Designing a small binder for a Sel1 repeat protein

A tryptophan stood out on one helix of our target, a Sel1 domain protein repeat-containing protein, offering its broad ring to a 70-residue minibinder. All the structures and binding outcomes we will follow came from a predictive model, and none was measured.

Here is the target: MYQYGESVDKDYVKVVGWYQKAAAQGLARAQHNLGILYANGRGINKDEEQAVAWHQKAAEQGNMYAQNNLGDMYHKGWGVEKNDIKALKWYERAASQGDAEVQYNLERMYYNGWG

And here is the starting binder: MPRSSFRRALENEPLEIEMAALLSEVIESGLPEEVSRRVHKILQKADSADEKRRAIEEARRIIEEAKRAQ

Here is the predicted structure of the unmutated complex.
Amino acid sequence: MYQYGESVDKDYVKVVGWYQKAAAQGLARAQHNLGILYANGRGINKDEEQAVAWHQKAAEQGNMYAQNNLGDMYHKGWGVEKNDIKALKWYERAASQGDAEVQYNLERMYYNGWG
Amino acid sequence: MPRSSFRRALENEPLEIEMAALLSEVIESGLPEEVSRRVHKILQKADSADEKRRAIEEARRIIEEAKRAQ
């Protein structure tokens, strides 16, 4: 009997384990994905502070998706105290890497006086 | 807290899961650090599904070749 789809939830426990090892080695994609797993509580207990910590590590390495997500976390106060100054700084770094959607959103934030 | 709109929320793609498995495998393999750096570089660049499939195939080849050279 072949188990298609049945092991997806069990696979997320294994996926967390794999990402934990890779993230500890400093792989930015893994740090970013581990942050998402913590934020959603998939395969691991939901922990917003851990999600911020891992997103921060990936963002510091230039992962633009982690930079954008960390901006969102500061803007909304998810796992950290709300701080639009820090949110703008992280959004600016993500935008500098050519993400047009982030660039547009950043321009709107400046126009609306956030920060 | 709603997280469904997170940019590049962990895409529910078997490809991301497979890439995570490959990263874990090369780290635990005892292979030279050069192998881990090559695999990391290839996987980090892959953004589209096609790029991810090609990166996975190349990473597997690199890992298997390195294991046979031990």
């Amino acid at each position: 009997m072949y188990q298609y789809g049945e092991s997806v939830d069990k696979d997320y426990v294994k996926v967390v384990g794999w990402y934990q090892k890779a993230a500890a080695q400093g792989l930015a994609r893994a740090q970013h994905n581990l942050g998402i797993l913590y934020a959603n509580g998939r395969g691991i207990n939901k922990d917003e502070e851990q999600a911020v910590a891992w997103h921060q590590k990936a963002a510091e390495q230039g992962n633009m998706y982690a930079q954008n997500n960390l901006g969102d976390m500061y803007h909304k106060g998810w796992g950290v105290e709300k701080n639009d100054i820090k949110a703008l700084k992280w959004y600016e770094r993500a935008a500098s890497q050519g993400d047009a959607e982030v660039q547009y959103n950043l321009e709107r934030m400046y126009y609306n006086g956030w920060g | 807290m709603p997280r469904s709109s997170f940019r590049r929320a962990l895409e529910n793609e078997p490809l991301e899961i497979e890439m995570a498995a490959l990263l874990s495998e090369v780290i635990e393999s005892g292979l030279p650090e050069e192998v881990s750096r090559r695999v990391h570089k290839i996987l980090q660049k892959a953004d589209s599904a096609d790029e991810k499939r090609r990166a996975i195939e190349e990473a597997r080849r690199i890992i298997e070749e390195a294991k046979r050279a031990q």

At the outset, the binder's first helix lay across that tryptophan, the target's Trp18, and its neighbour Tyr19. Its second helix met the target's Leu27 and Arg29, while its opening loop reached toward the target's Tyr65 and Trp78. Each step mutated the best design so far, which I will call the parent sequence.

Step 1. Given tryptophan in place of the binder's Leu43, the model expected essentially unaltered binding. This second-helix position kept its backbone hydrogen bond to the target's Arg29, and the new ring also rested on that arginine. Meanwhile, binder Met19 and Ala20 lost their packing against target Arg29 and Trp18 respectively, perhaps cancelling the gain. Leucine stayed.

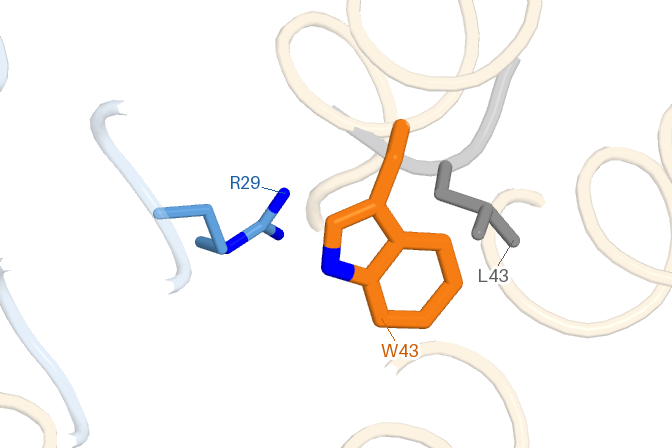
Tryptophan (orange) in place of the binder's Leu43 (gray), with the target's Arg29 in blue. Only one of the repeated predictions is pictured each time, with dashes for its possible hydrogen bonds; a bond that most other predictions lack is treated as absent in the text.

Step 2. All told, the variant with lysine in place of His40 was predicted to bind more strongly. Like histidine, this second-helix lysine leaned on the target's Leu27, but it added a hydrogen bond to target Gln25, plausibly through its longer reach. The binder also shifted, bringing its Glu13 to the target's Tyr12 and Arg42. This became the parent sequence.

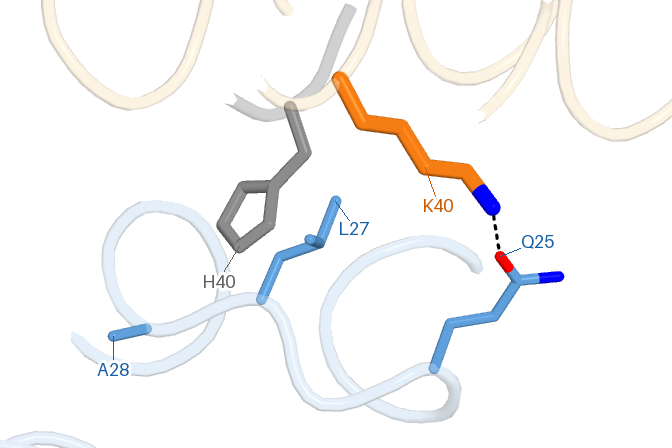
Lysine in place of His40, with the target's Gln25, Leu27 and Ala28.

Step 3. In silico, combining tyrosine in place of Ser4, serine in place of Arg7, leucine in place of Glu13 and phenylalanine in place of Ile17 lowered predicted affinity. In the binder's loop, position 4 still had no lasting partner, position 7 let go of target Asn69, and position 13 traded its bonds to target Tyr12 and Arg42 for simple packing on the tyrosine. On the first helix, phenylalanine kept target Val15 but exchanged Tyr12 for Asp11. The pose moved too, so no single mutation could be blamed, and all were dropped.

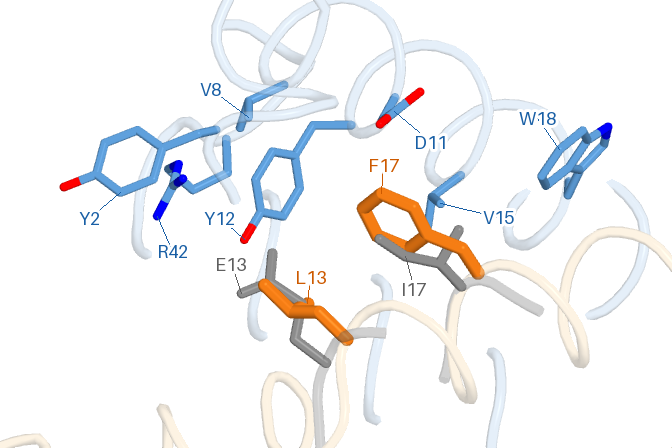
Phenylalanine in place of Ile17 and leucine in place of Glu13, with target residues including Asp11, Tyr12, Val15 and Arg42.

Step 4. Arginine in place of Glu13 seemed to diminish modelled affinity sharply. The loop glutamate had made a hydrogen bond to the target's Tyr12 and a salt bridge to its Arg42. Reversing the charge may have caused repulsion, but the model could not place this variant reliably, leaving no new contacts to inspect. Glutamate stayed.

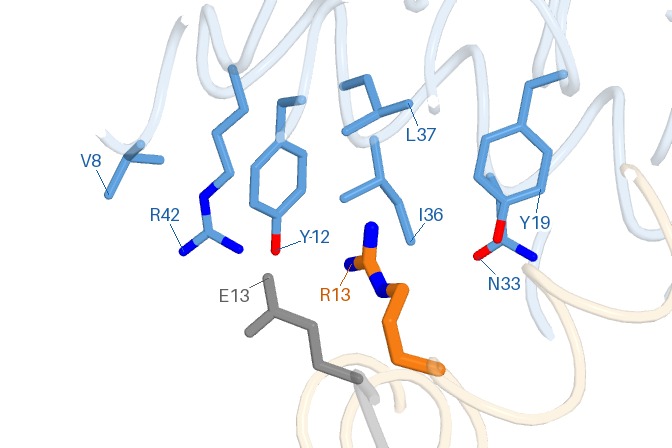
Arginine in place of Glu13, with target residues including Tyr12 and Arg42.

Step 5. Relative to the parent sequence, glutamate in place of Arg7 seemed to favor complex formation in the prediction. This loop position lost its hold on the target's Asn69 and ended up near a like charge, target Glu101, which hardly explains an improvement. The benefit may have come from the changed pose: binder Phe6 gained target His55 and Met73, and binder Arg8 gained target Tyr65, although binder Glu13 lost its salt bridge. The mutation was kept.

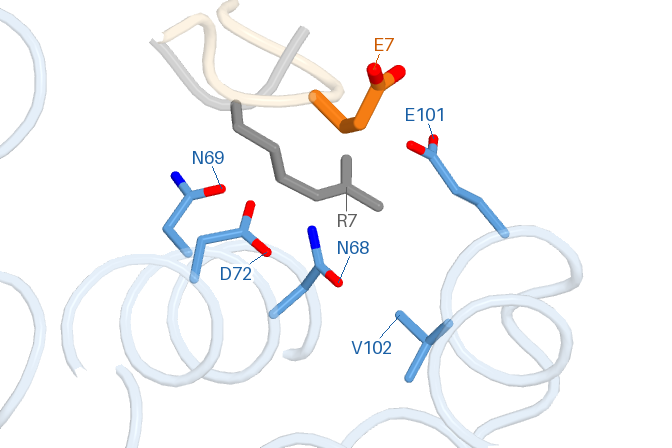
Glutamate in place of Arg7, with target residues including Asn68, Asn69 and Glu101.

Step 6. What proline in place of Glu11 produced was tighter predicted binding. The loop glutamate had lain against the target's Asn33, Ile36 and Leu37, with backbone hydrogen bonds to its Tyr19 and Asn33. Proline gave up the bond to the asparagine, kept the rest, and added packing against the tyrosine. Its nonpolar ring probably suited this largely hydrophobic patch and may have stiffened the loop. It joined the parent sequence.

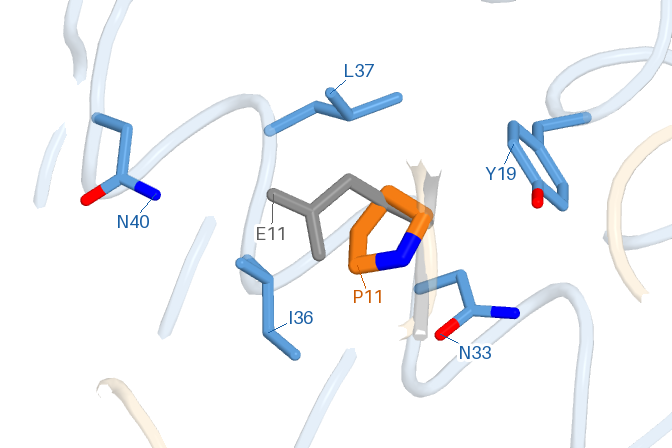
Proline in place of Glu11, with the target's Tyr19, Asn33, Ile36, Leu37 and Asn40.

Step 7. Given isoleucine in place of Leu43, the model expected greatly diminished binding. The backbone bond to target Arg29 survived, but contact with target Leu27 vanished, the pose shifted, and binder Ser24 lost its hydrogen bond to target Trp18. Since the much larger tryptophan had been tolerated here, the likelier trouble was isoleucine's branching next to the helix backbone. Leucine remained.

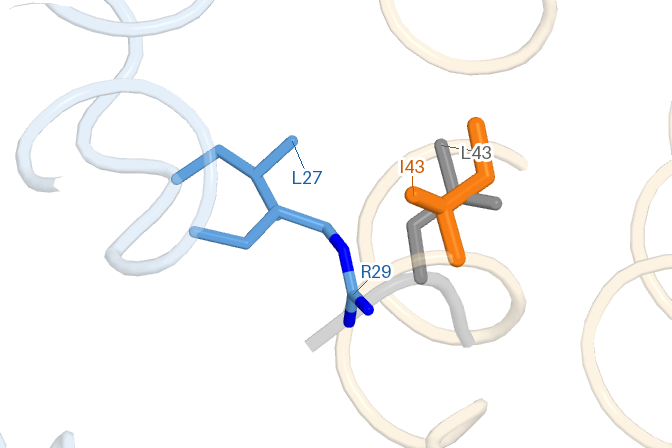
Isoleucine in place of Leu43, with the target's Leu27 and Arg29.

Step 8. All told, the variant with valine in place of Ala21 was computed to bind far more weakly. Both residues touched the target's Trp18 from the first helix. With valine, however, binder Ser24 lost its hydrogen bond to that tryptophan's backbone, and binder Leu43 left target Leu27. The extra bulk probably kept the helix from seating closely, and the mutation was discarded.

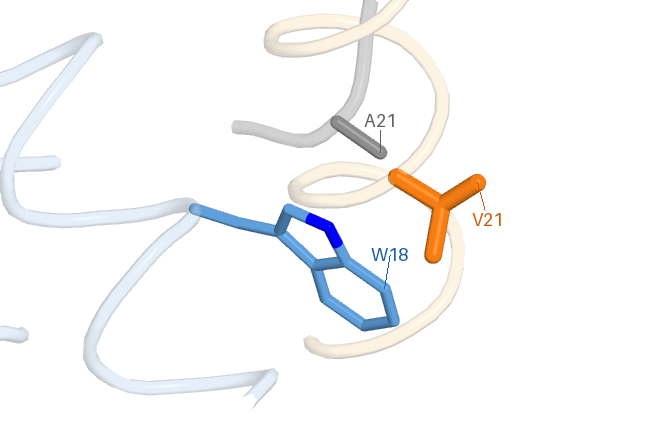
Valine in place of Ala21, with the target's Trp18.

Step 9. In silico, glycine in place of Arg8 together with serine in place of Glu34 raised expected affinity. The loop arginine had touched the target's Tyr65 and formed salt bridges with its Asp99 and Glu101, and glycine kept none of this. Position 34, on the binder's second helix, had no persistent target contact before or after. The contacts did not explain the gain, and both mutations went forward with neither individually credited.

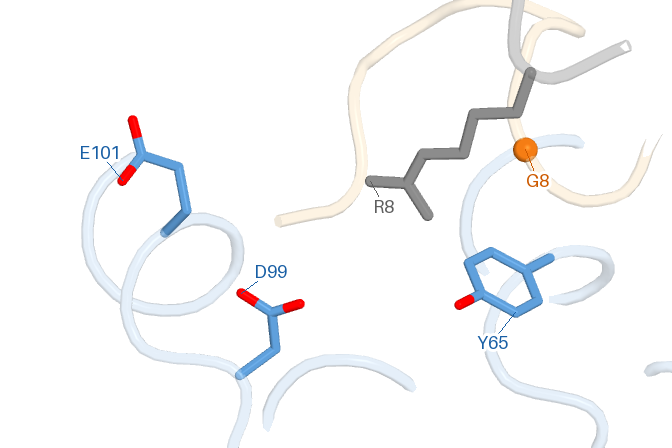
Glycine in place of Arg8, with the target's Tyr65, Asp99 and Glu101.

Step 10. Glutamate in place of Phe6, glycine in place of Leu10, alanine in place of Ser24 and valine in place of Ile27 together seemed to enhance predicted affinity. In the binder's loop, position 6 left target Trp78, while position 10 still only grazed target Tyr19 and Asn33. On the first helix, alanine lacked serine's hydrogen bond but stayed against target Trp18 and Lys21, and valine kept target Gln25 while losing Lys21. Binder Asn12 gained a hydrogen bond to target Tyr12, and binder Ile17 settled against target Tyr19. Smaller side chains may collectively have allowed a closer fit, and the whole set was adopted.

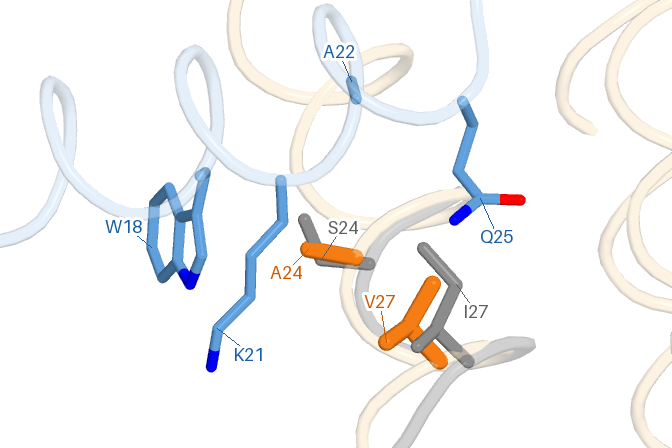
Alanine in place of Ser24 and valine in place of Ile27, with the target's Trp18, Lys21, Ala22 and Gln25.

Step 11. Relative to the parent sequence, serine in place of Pro11 with leucine in place of Ala21 seemed to strongly disfavor the modelled complex. The proline had nestled among the target's Tyr19, Asn33, Ile36 and Leu37, and the alanine against its Trp18. No trustworthy arrangement emerged for the variant. Lost loop packing, crowding at the tryptophan, or both could have been responsible, and neither mutation was kept.

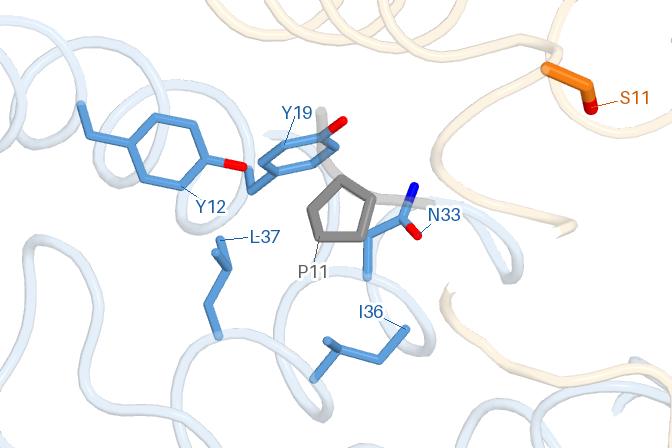
Serine in place of Pro11, laid onto the earlier design's pose, with the target's Tyr12, Tyr19, Asn33, Ile36 and Leu37.

Step 12. What threonine in place of Ala21 produced was much weaker computed binding. Threonine still met the target's Trp18, but binder Ala24, a helical turn away, no longer did. Polar threonine and nonpolar valine had now fared alike, suggesting that size or branching mattered more here than polarity. Alanine stayed.

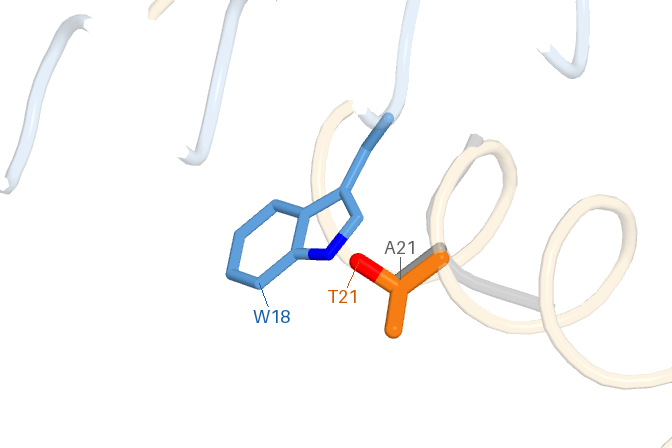
Threonine in place of Ala21, with the target's Trp18.

Step 13. Given aspartate in place of Ser5, the model expected about the same binding. Neither residue engaged the target consistently from this part of the loop, so the added charge presumably had little to act on. Binder Glu16 lost its packing against target Arg29 at no evident cost. The parent sequence stood.

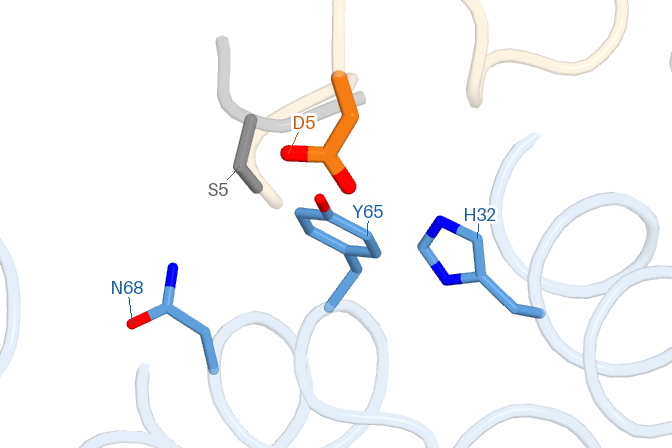
Aspartate in place of Ser5, with the target's His32, Tyr65 and Asn68.

Step 14. All told, the variant with valine in place of Glu16 was predicted to bind far more weakly. This first-helix glutamate had formed a salt bridge with the target's Arg29 and a hydrogen bond with its Asn33, whereas valine merely rested against target Tyr19 and Arg29. The binder shifted, and its Pro11 and Ile17 lost packing on that tyrosine. Both the polar losses and the displacement may have contributed. Valine was rejected.

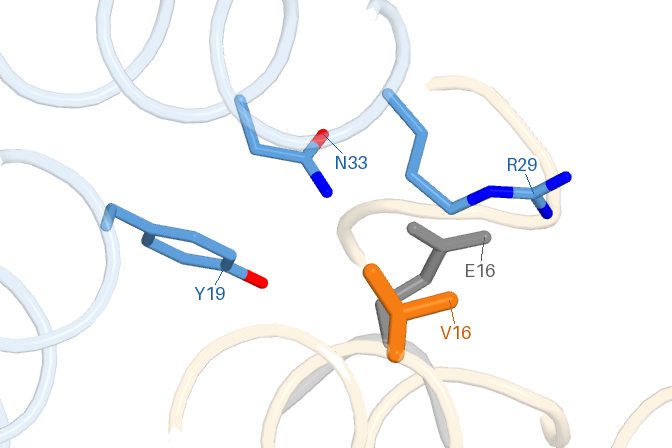
Valine in place of Glu16, with the target's Tyr19, Arg29 and Asn33.

Step 15. In silico, serine in place of Gly10 did not appreciably alter expected affinity. Either loop residue only brushed the target's Tyr19 and Asn33, so there was probably little to gain. Binder Glu16 again lost its packing on target Arg29, and glycine was retained.

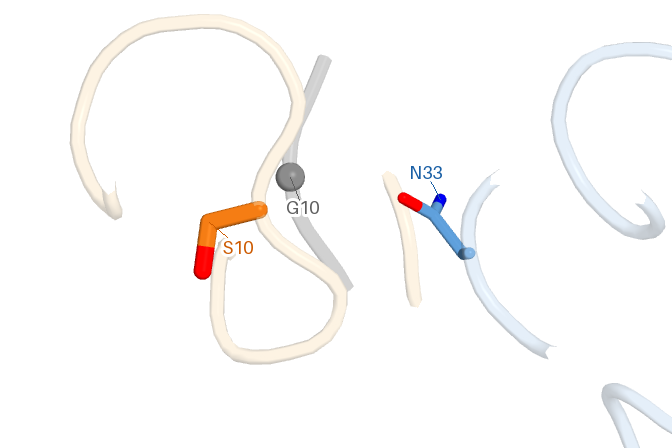
Serine in place of Gly10, with the target's Asn33.

Step 16. Leucine in place of Ala9 with threonine in place of Glu16 seemed to leave predicted affinity roughly intact. The loop leucine lost alanine's contact with target Tyr65. Threonine, like valine, lay against target Tyr19 and Arg29 without glutamate's polar bonds, so losing those bonds was not always costly. This time the pose held, and binder Arg3 gained a salt bridge to target Glu101 that may have compensated. The mutations' effects could not be separated, and neither was adopted.

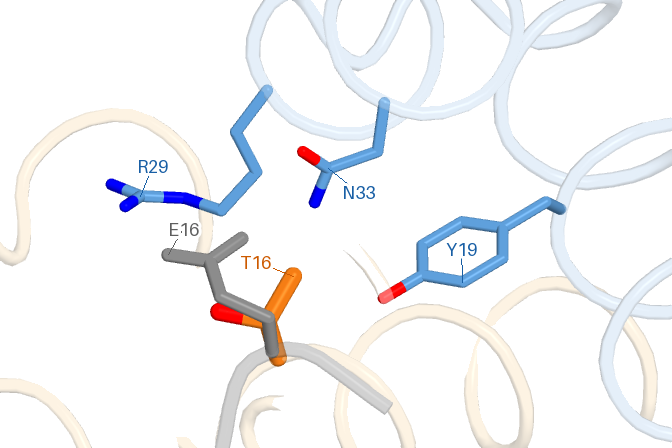
Threonine in place of Glu16, with the target's Tyr19, Arg29 and Asn33.

The best design overall was therefore the one from step 10, carrying Glu6, Glu7, Gly8, Gly10, Pro11, Ala24, Val27, Ser34 and Lys40. It was predicted to bind far better than the start, with a confidently modelled interface.

Here is its sequence: MPRSSEEGAGPNEPLEIEMAALLAEVVESGLPESVSRRVKKILQKADSADEKRRAIEEARRIIEEAKRAQ

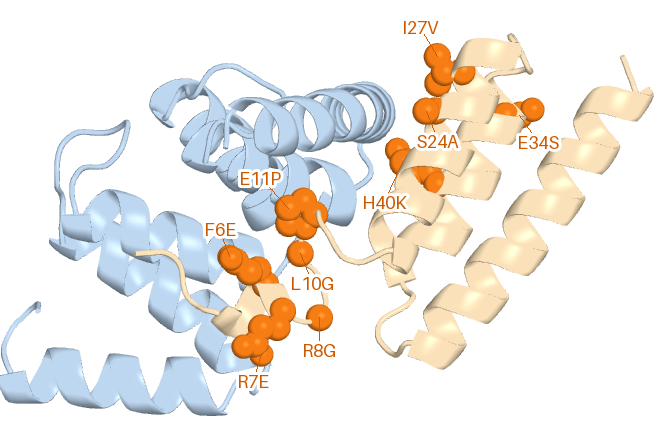
The final complex, with the target pale blue, the binder pale orange and the side chains that differ from the start as orange spheres.

So what did this target want? The predictions favored a first helix lying close against the target's Trp18 and Tyr19, using the binder's nonpolar Ile17 and small Ala20, Ala21 and Ala24. Further along, binder Leu23 and Val27 covered target Gln25. Acidic residues flanked this face, binder Glu16 pairing with target Arg29 and binder Glu28 with target Lys21, although threonine at position 16 was tolerated alongside another mutation.

Around that helix, the predictions favored proline at binder position 11 for the target's Tyr19, Ile36 and Leu37 patch, lysine at 40 to reach target Gln25, and leucine at 43 against target Leu27. Binder Gln44 added hydrogen bonds nearby, while positions 5 to 10 were comparatively forgiving. The binder changes they argued against were arginine at 13, valine at 16, isoleucine at 43 and, most consistently, each larger residue tried at 21, where alanine met the tryptophan.